# Mutating a nanobody against an acyl carrier protein

The binder covered one face of a helix, the end of another helix and the neighbouring loops on the acyl carrier protein of Candidatus Borkfalkia ceftriaxoniphila. This surface combined a hydrophobic strip with polar and acidic edges. All structures and binding changes described here were computed, and none was measured in a laboratory.

Target sequence: MEAENTVRNIVWQNCNGGEMPELDTELKDLNLDSLSFIAVIVGLEEAFGFEFKDEELNVYGYRTVRDLLSRVQKSREDITCII

Starting nanobody: EVQLVESGGGLVQPGGSLRLSCAASGYTVSTLVMGWYRQAPGKGREFVAAIAGRSIRMYADSVKGRFTISRDNSKNTVYLQMNSLRAEDTAVYYCAAFRPGSRGDYYWGQGTQVTVSS

Predicted starting complex, target first:
Amino acid sequence: MEAENTVRNIVWQNCNGGEMPELDTELKDLNLDSLSFIAVIVGLEEAFGFEFKDEELNVYGYRTVRDLLSRVQKSREDITCII
Amino acid sequence: EVQLVESGGGLVQPGGSLRLSCAASGYTVSTLVMGWYRQAPGKGREFVAAIAGRSIRMYADSVKGRFTISRDNSKNTVYLQMNSLRAEDTAVYYCAAFRPGSRGDYYWGQGTQVTVSS
Repeated sequence: MEAENTVRNIVWQNCNGGEMPELDTELKDLNLDSLSFIAVIVGLEEAFGFEFKDEELNVYGYRTVRDLLSRVQKSREDITCII
Repeated sequence: EVQLVESGGGLVQPGGSLRLSCAASGYTVSTLVMGWYRQAPGKGREFVAAIAGRSIRMYADSVKGRFTISRDNSKNTVYLQMNSLRAEDTAVYYCAAFRPGSRGDYYWGQGTQVTVSS
């Protein structure tokens, strides 16, 4: 819940205009290109305290906002599993 | 307002090297997502490379291993080192910047011509 809204807000802050995106909104419909996508990546790394791997830095690897949320939640699950 | 000025373009033989520079003013480059795009005659503008944050560098597949993006914060300048140049790298190269959290603010330089020809 908190992570969901944080991811949506970070995406929204880096796309031009429009309403705050829903999870099933496609990134292509937000006019994210490579630079604005990297701004989203930087925002997610800072907000959730992890780093994307080089092979994950590919805008075509994420279709929707939910796909970004799923990647963030994977890093949080990895932390939980270690405990 | 961000202003970007590219330099370093020119004519080079295949297999040669060039270093492009992009001097920025108005904002500190370390706070921006900085990158390079290129446009060949009759084609759309395509992404080449970007640098952001502490360690993020992203490259188009067509230039990986040949091009290196870097940043010198003391000069507020971003560089593109282009090695092993090919004819298909011929294009106008544009420096671009995106301000994080700006809801889509992009800034573009005027471009510098790179021509790879024997």

Numbering runs sequentially along each chain and follows no antibody scheme. Initially, binder Val33, Ile56, Met58 and Phe98 lay along the target's Leu35, Ile38, Ala39 and Val42, while the binder's CDR3 loop reached target residues 12 to 17. Every mutation was in the binder, and each mutant was compared with its parent, the best design up to that point.

## Arg54Thr and Pro100Leu

With the parent as the baseline, Arg54Thr with Pro100Leu lowered predicted affinity. In CDR2, threonine gave up arginine's salt bridge to target Glu51. In CDR3, leucine kept proline's contact with target Ala39 and added Val42, but the extra packing brought no net benefit.

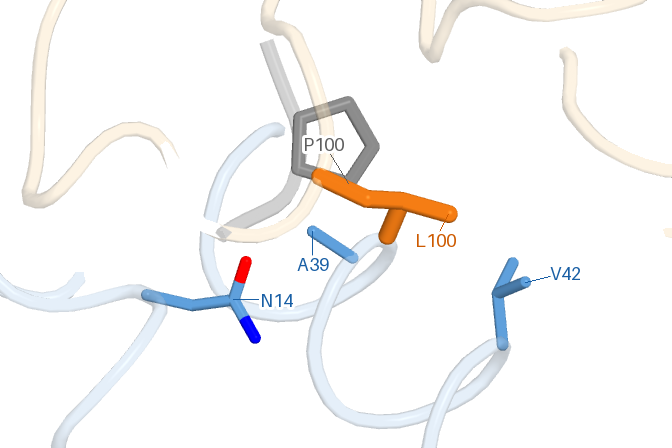
Pro100Leu beside target Asn14, Ala39 and Val42, with the old side chain gray, the new one orange and target residues blue. Each close-up shows one of several predicted models, with close polar atoms joined by dashes; the text counts only contacts that most of the models share.

## Arg54Leu and Pro100Asn

Consider next Arg54Leu with Pro100Asn, which was predicted to hurt binding. Leu54 made no lasting target contact, while Asn100 stayed against target Ala39 and hydrogen-bonded to Asn14. Proline restricts the backbone, so replacing it may have loosened the loop.

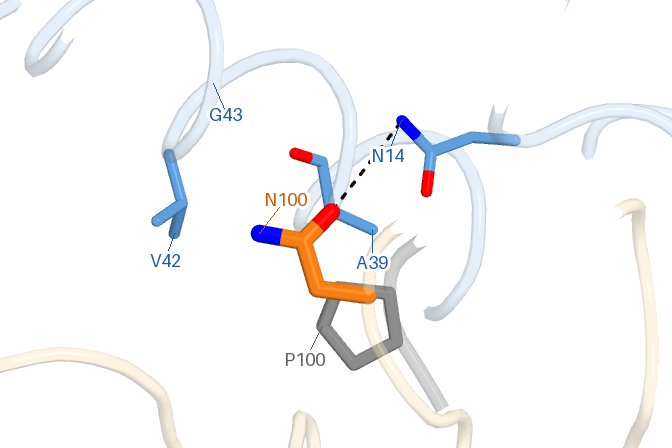
Pro100Asn with target Asn14, Ala39, Val42 and Gly43.

## Arg54Tyr and Gly101Pro

What Arg54Tyr and Gly101Pro produced was much weaker predicted binding. Tyr54 only grazed target Glu51. Pro101 lost glycine's backbone hydrogen bond to target Asn14, and binder Arg103 lost its hydrogen bonds to Trp12 and Gln13. Proline lacks an amide hydrogen and probably distorted this turn.

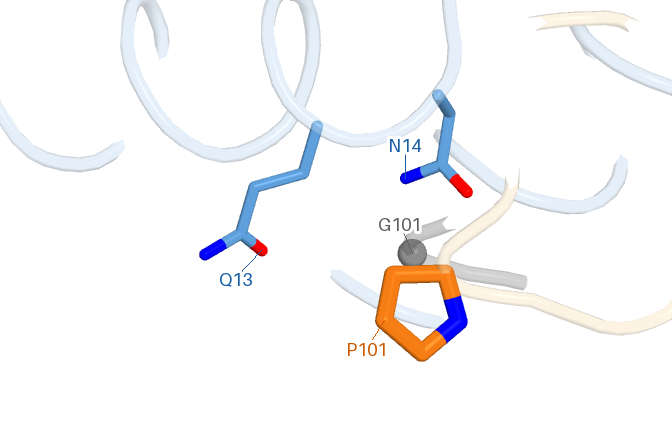
Gly101Pro with target Gln13 and Asn14.

## Arg54Asp and Gly101Ala

Relative to the parent, Arg54Asp with Gly101Ala left predicted affinity about level. Ala101 preserved the backbone bond to target Asn14 and added packing on Gln13. Asp54 abandoned the Glu51 salt bridge, suggesting that the bridge was dispensable and that the earlier losses arose mainly in CDR3. The parent was retained.

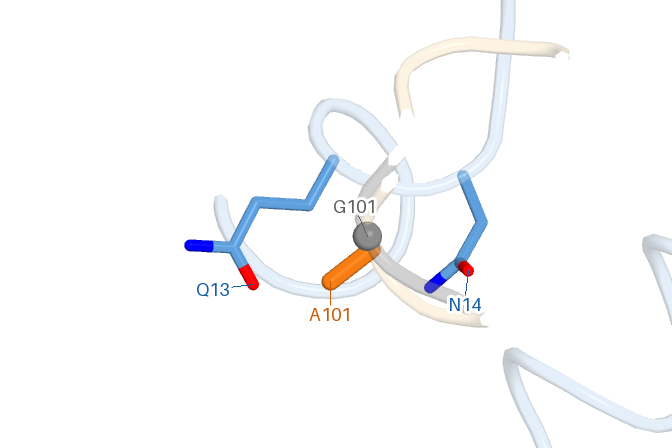
Gly101Ala with target Gln13 and Asn14.

## Phe98Ile and Arg103Lys

The CDR3 pair Phe98Ile and Arg103Lys made little difference to predicted binding. Ile98 still touched target Leu35 and Ser36 but no longer Asn14 or Ala39. Lys103 retained arginine's hydrogen bonds to the target backbone at Trp12, Gln13 and Gly17, though not Cys15. A new contact between binder Ile56 and target Leu57 may have offset some losses.

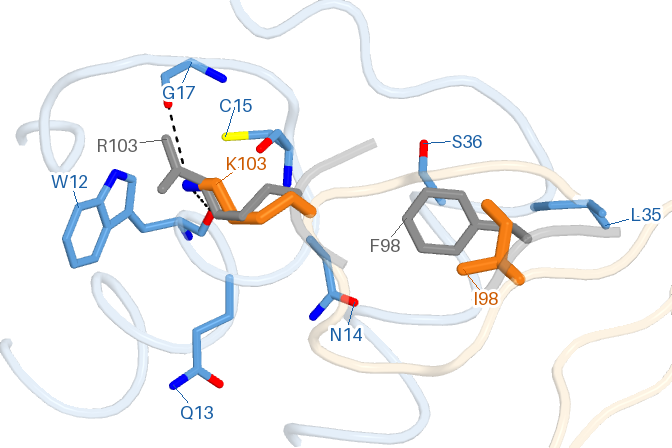
Arg103Lys and Phe98Ile with target Trp12, Gln13, Asn14, Cys15, Gly17, Leu35 and Ser36.

## Ser55Tyr and Phe98Trp

Ser55Tyr and Phe98Trp gave weaker predicted binding. Tyr55 rested on target Glu51, which serine had hardly reached. Trp98 hydrogen-bonded to target Asn14 but left Leu35 and Ala39, and binder Tyr106 lost its bonds to Ser36. The larger ring may have crowded its neighbours.

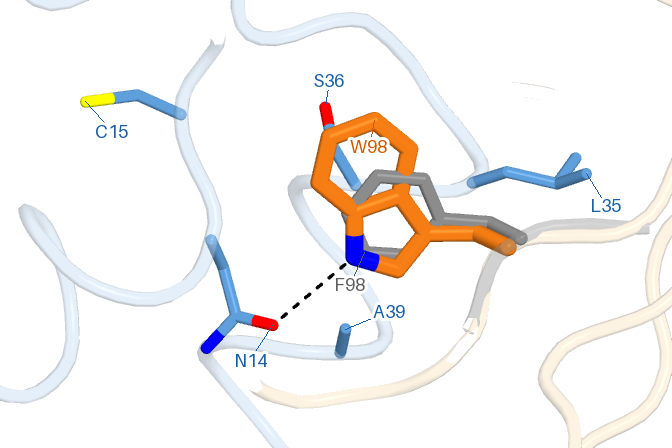
Phe98Trp with target Asn14, Cys15, Leu35, Ser36 and Ala39.

## Val33Leu and Gly35Gln

Against the parent, Val33Leu with Gly35Gln sharply lowered predicted affinity. Binder Val33 had sat on target Leu35, Ile38 and Ala39, with binder Gly35 just beside Leu35. The mutant could not be placed reliably, so crowding by these enlarged CDR1 residues remained a conjecture.

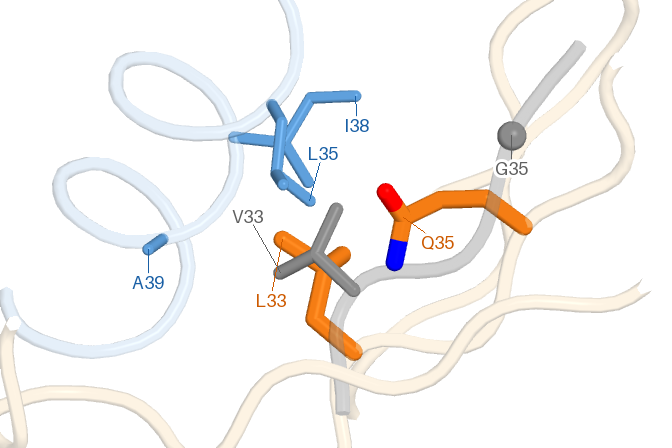
Val33Leu and Gly35Gln with target Leu35, Ile38 and Ala39.

## Arg103Trp and Tyr106Arg

Take Arg103Trp with Tyr106Arg, which scarcely changed predicted binding. Trp103 held on to target Trp12 and Gln13 but lost the bonds to Cys15 and Gly17. Arg106 exchanged tyrosine's contacts with target Asp33, Leu35 and Ser36 for a salt bridge to Asp33, possibly a compensation. The parent was unchanged.

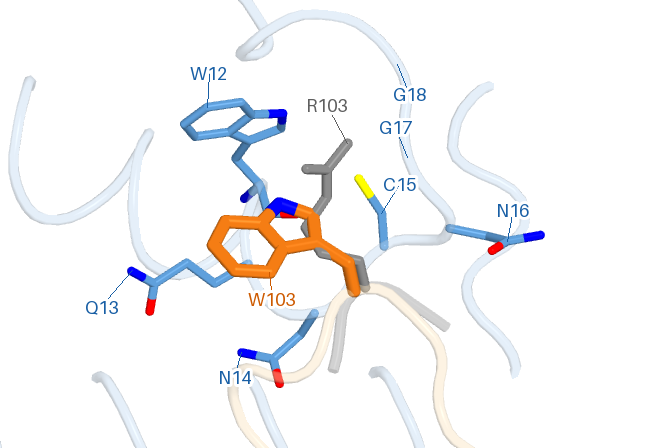
Arg103Trp with target residues Trp12 through Gly18.

## Val33Lys and Tyr106Thr

The result of Val33Lys and Tyr106Thr was far weaker predicted binding. No trustworthy arrangement of the complex emerged. Lysine would put a long, charged side chain where valine had met the hydrophobic strip, a plausible cause, although the shortening at position 106 could also have contributed.

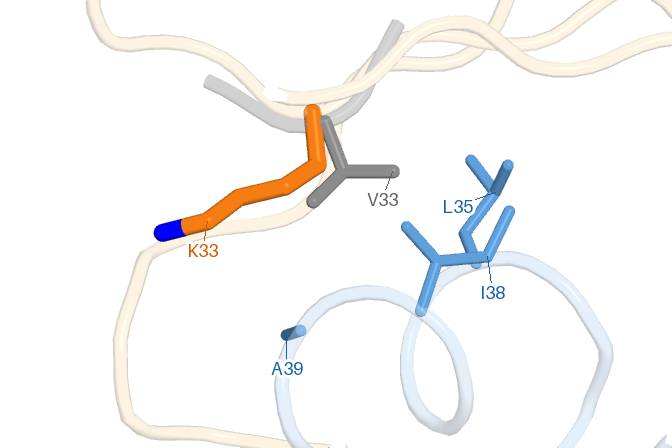
Val33Lys, laid onto the parent's pose, with target Leu35, Ile38 and Ala39.

## Pro100Glu and Gly104Pro

Compared with the parent, Pro100Glu with Gly104Pro reduced predicted affinity. Glu100 reached target Ala39 and Val42 but brought its negative charge near Glu46. Pro104 settled against target Cys15 and Asn16, while binder Arg103 lost its hold on Gln13. Both repulsion and a reshaped loop were possible causes.

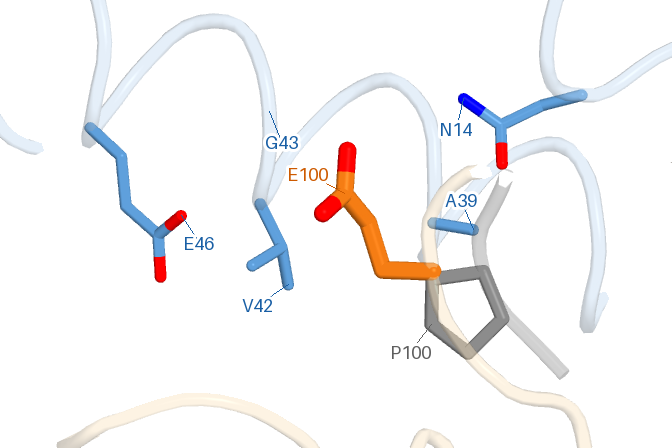
Pro100Glu with target Asn14, Ala39, Val42, Gly43 and Glu46.

## Ala97Phe and Arg103Leu

Now consider Ala97Phe with Arg103Leu, which was expected to impair binding. Phe97, like alanine, only brushed target Leu35. Leu103 kept the Gln13 contacts but lost those to Trp12, Cys15 and Gly17. Unlike arginine, lysine and tryptophan, leucine has no side-chain donor for the target's backbone carbonyls, which may have mattered.

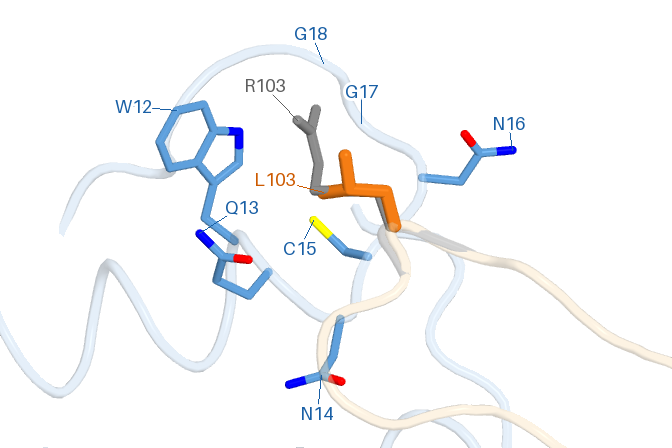
Arg103Leu with target residues Trp12 through Gly18.

## Thr28Ser and Phe98His

What Thr28Ser and Phe98His produced was essentially unaltered predicted binding. Neither residue at CDR1 position 28 engaged the target steadily. His98 stayed on target Leu35 and Ser36, lost Ala39 and hydrogen-bonded to Asn14, while binder Gly104 gained bonds to Cys15 and Asn16. Polar gains apparently balanced lost packing, and the parent was kept.

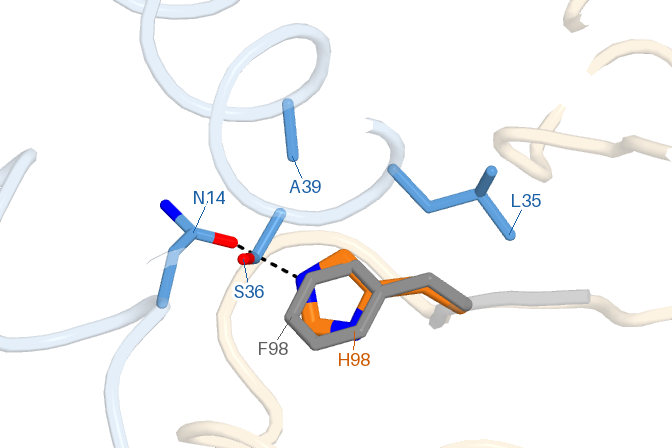
Phe98His with target Asn14, Leu35, Ser36 and Ala39.

## Val33Leu and Arg103Leu

With the parent as the reference, Val33Leu with Arg103Leu greatly lowered predicted affinity. Leu33 touched target Ile38 and Ala39 but lost Leu35, and Leu103 retained only packing on Gln13. The drop exceeded that of the previous Arg103Leu mutant, hinting that even modest enlargement at binder position 33 fitted poorly.

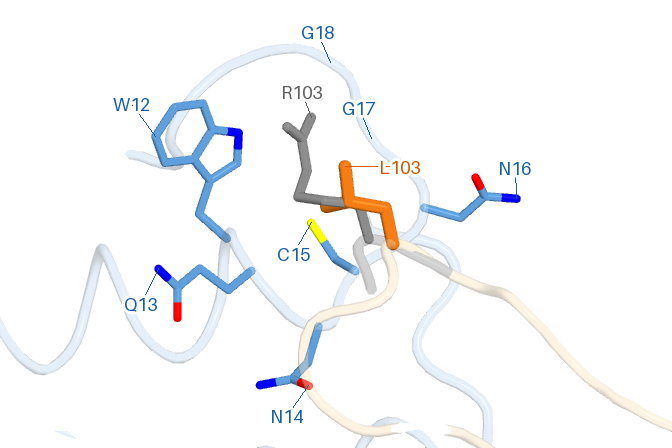
Arg103Leu with target residues Trp12 through Gly18.

## Met58Tyr and Phe98Tyr

Turn to Met58Tyr with Phe98Tyr, which was predicted to help binding. In CDR2, Tyr58 kept methionine's contact with target Ile38 and extended to target Leu57 and Asn58. Tyr98 preserved all of phenylalanine's packing and added a hydrogen bond to Asn14, whereas tryptophan and histidine had gained that bond while losing packing. Either tyrosine could have supplied the improvement, and both passed into the new parent.

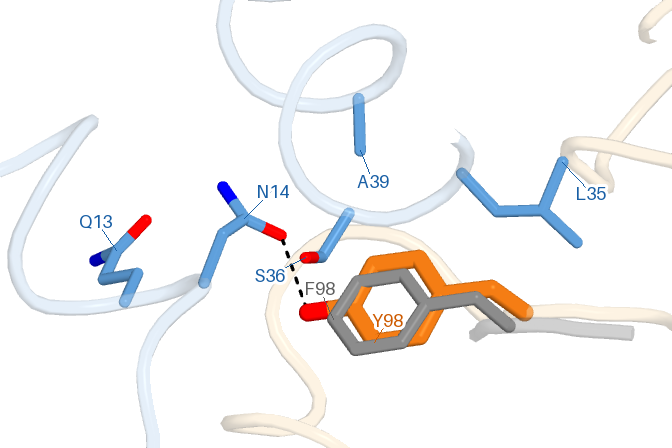
Phe98Tyr with target Gln13, Asn14, Leu35, Ser36 and Ala39.

## Ala52Ile and Tyr106Pro

Ala52Ile and Tyr106Pro yielded much weaker predicted binding. In CDR2, Ile52 pressed on target Ile38 and Val42, which alanine had merely approached, but binder Ile56 lost Ile38. Pro106 shed tyrosine's hydrogen bonds and touched only target Asp33. Crowding in CDR2 or a constrained CDR3 backbone could have been responsible.

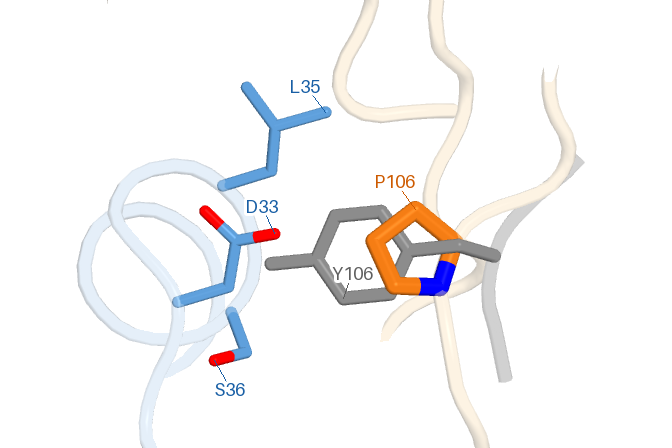
Tyr106Pro with target Asp33, Leu35 and Ser36.

## Tyr58Met and Tyr98Lys

Relative to the parent, Tyr58Met with Tyr98Lys lowered predicted affinity. Restoring methionine removed the contacts with target Leu57 and Asn58. Lys98 touched the same residues as tyrosine and bonded to the backbone of target Asn14, but binder Pro100 left Ala39. A flexible chain may have supported the loop less well than a ring.

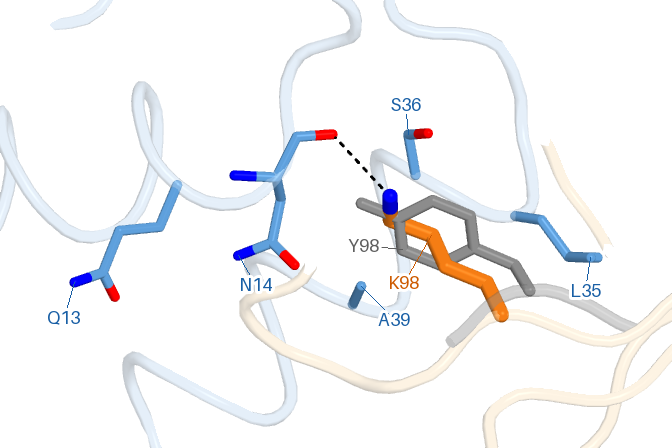
Tyr98Lys with target Gln13, Asn14, Leu35, Ser36 and Ala39.

## Tyr98Phe and Pro100Leu

Consider Tyr98Phe with Pro100Leu, which was computed to hurt binding. Phe98 kept the packing but lacked the hydroxyl that had bonded to target Asn14. Leu100 again added Val42 to no avail. Every mutant lacking Pro100 had now fared worse, though each carried another mutation.

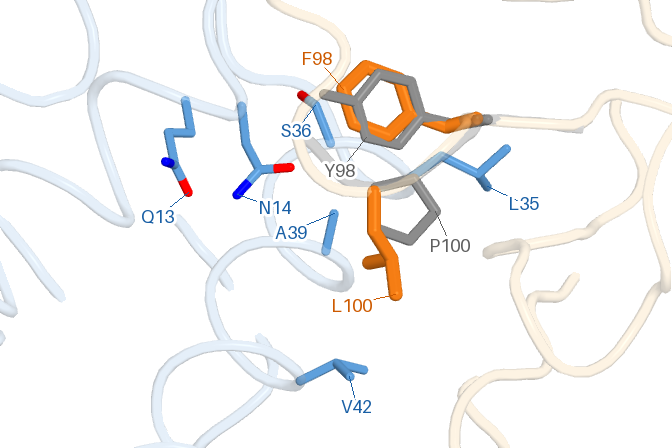
Tyr98Phe and Pro100Leu with target Gln13, Asn14, Leu35, Ser36, Ala39 and Val42.

## Ser55Arg and Tyr106Ile

What Ser55Arg and Tyr106Ile produced was tighter predicted binding. Where serine had made almost no contact, Arg55 formed salt bridges with target Glu45 and Glu51 and hydrogen-bonded to the backbone of Phe52. Ile106 surrendered tyrosine's hydrogen bonds and lay against target Asp33 alone. The contacts pointed to arginine's match with the acidic edge as the likelier benefit, although it was not tested alone. This mutant became the parent.

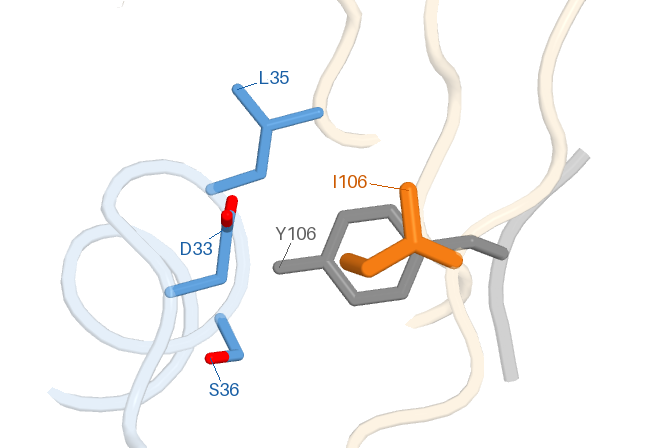
Tyr106Ile with target Asp33, Leu35 and Ser36.

## Ala97Gln and Tyr98Met

Against this parent, Ala97Gln with Tyr98Met steeply reduced predicted affinity. Gln97 hardly touched target Leu35. Met98 kept target Leu35 and Ser36 but lost Asn14 and Ala39, and binder Pro100 also left Ala39. Ile98 had shown similar contacts in an earlier parent without penalty, so these losses did not fully explain the drop.

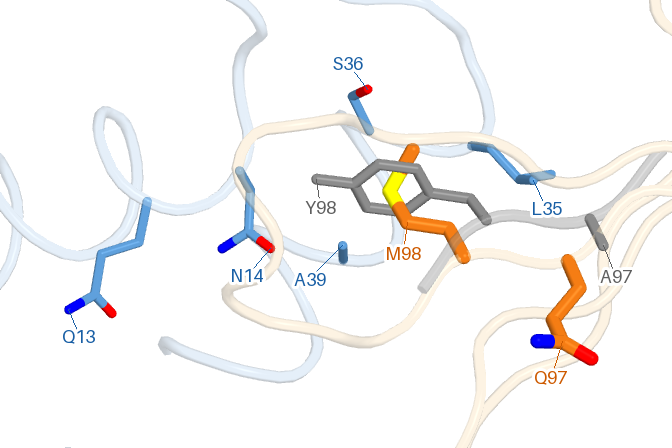
Tyr98Met and Ala97Gln with target Gln13, Asn14, Leu35, Ser36 and Ala39.

## The resulting design

The best design carried Ser55Arg, Met58Tyr, Phe98Tyr and Tyr106Ile. It was predicted to bind far better than the starting nanobody, with a confidently modelled interface.

Final sequence: EVQLVESGGGLVQPGGSLRLSCAASGYTVSTLVMGWYRQAPGKGREFVAAIAGRRIRYYADSVKGRFTISRDNSKNTVYLQMNSLRAEDTAVYYCAAYRPGSRGDIYWGQGTQVTVSS

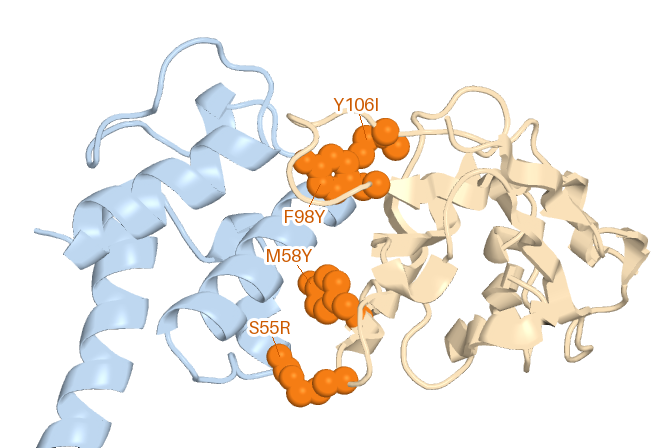
The final complex, with the target pale blue, the binder pale orange and side chains that differ from the start shown as orange spheres.

## What the target asked of a binder

On the target's hydrophobic strip of Leu35, Ile38 and Ala39, the predictions favored a compact valine at binder position 33. They favored tyrosine at 58, spanning target Ile38, Leu57 and Asn58, and tyrosine at 98, combining helix packing with a hydrogen bond to Asn14. Binder framework residues Tyr37 and Phe47 continued to cover target residues 33 to 35.

At the edges, the predictions favored arginine at binder position 55, facing target Glu45 and Glu51, and a hydrogen-bond donor at 103, facing the backbone around Trp12. Within CDR3 they favored proline at 100 and glycine or alanine at 101. Positions 54 and 106 appeared more tolerant.

The predictions disfavored larger side chains at binder positions 33 and 97, new prolines in CDR3 and negative charge near target Glu46. Because the mutations were always made in pairs, each of these preferences remained an inference.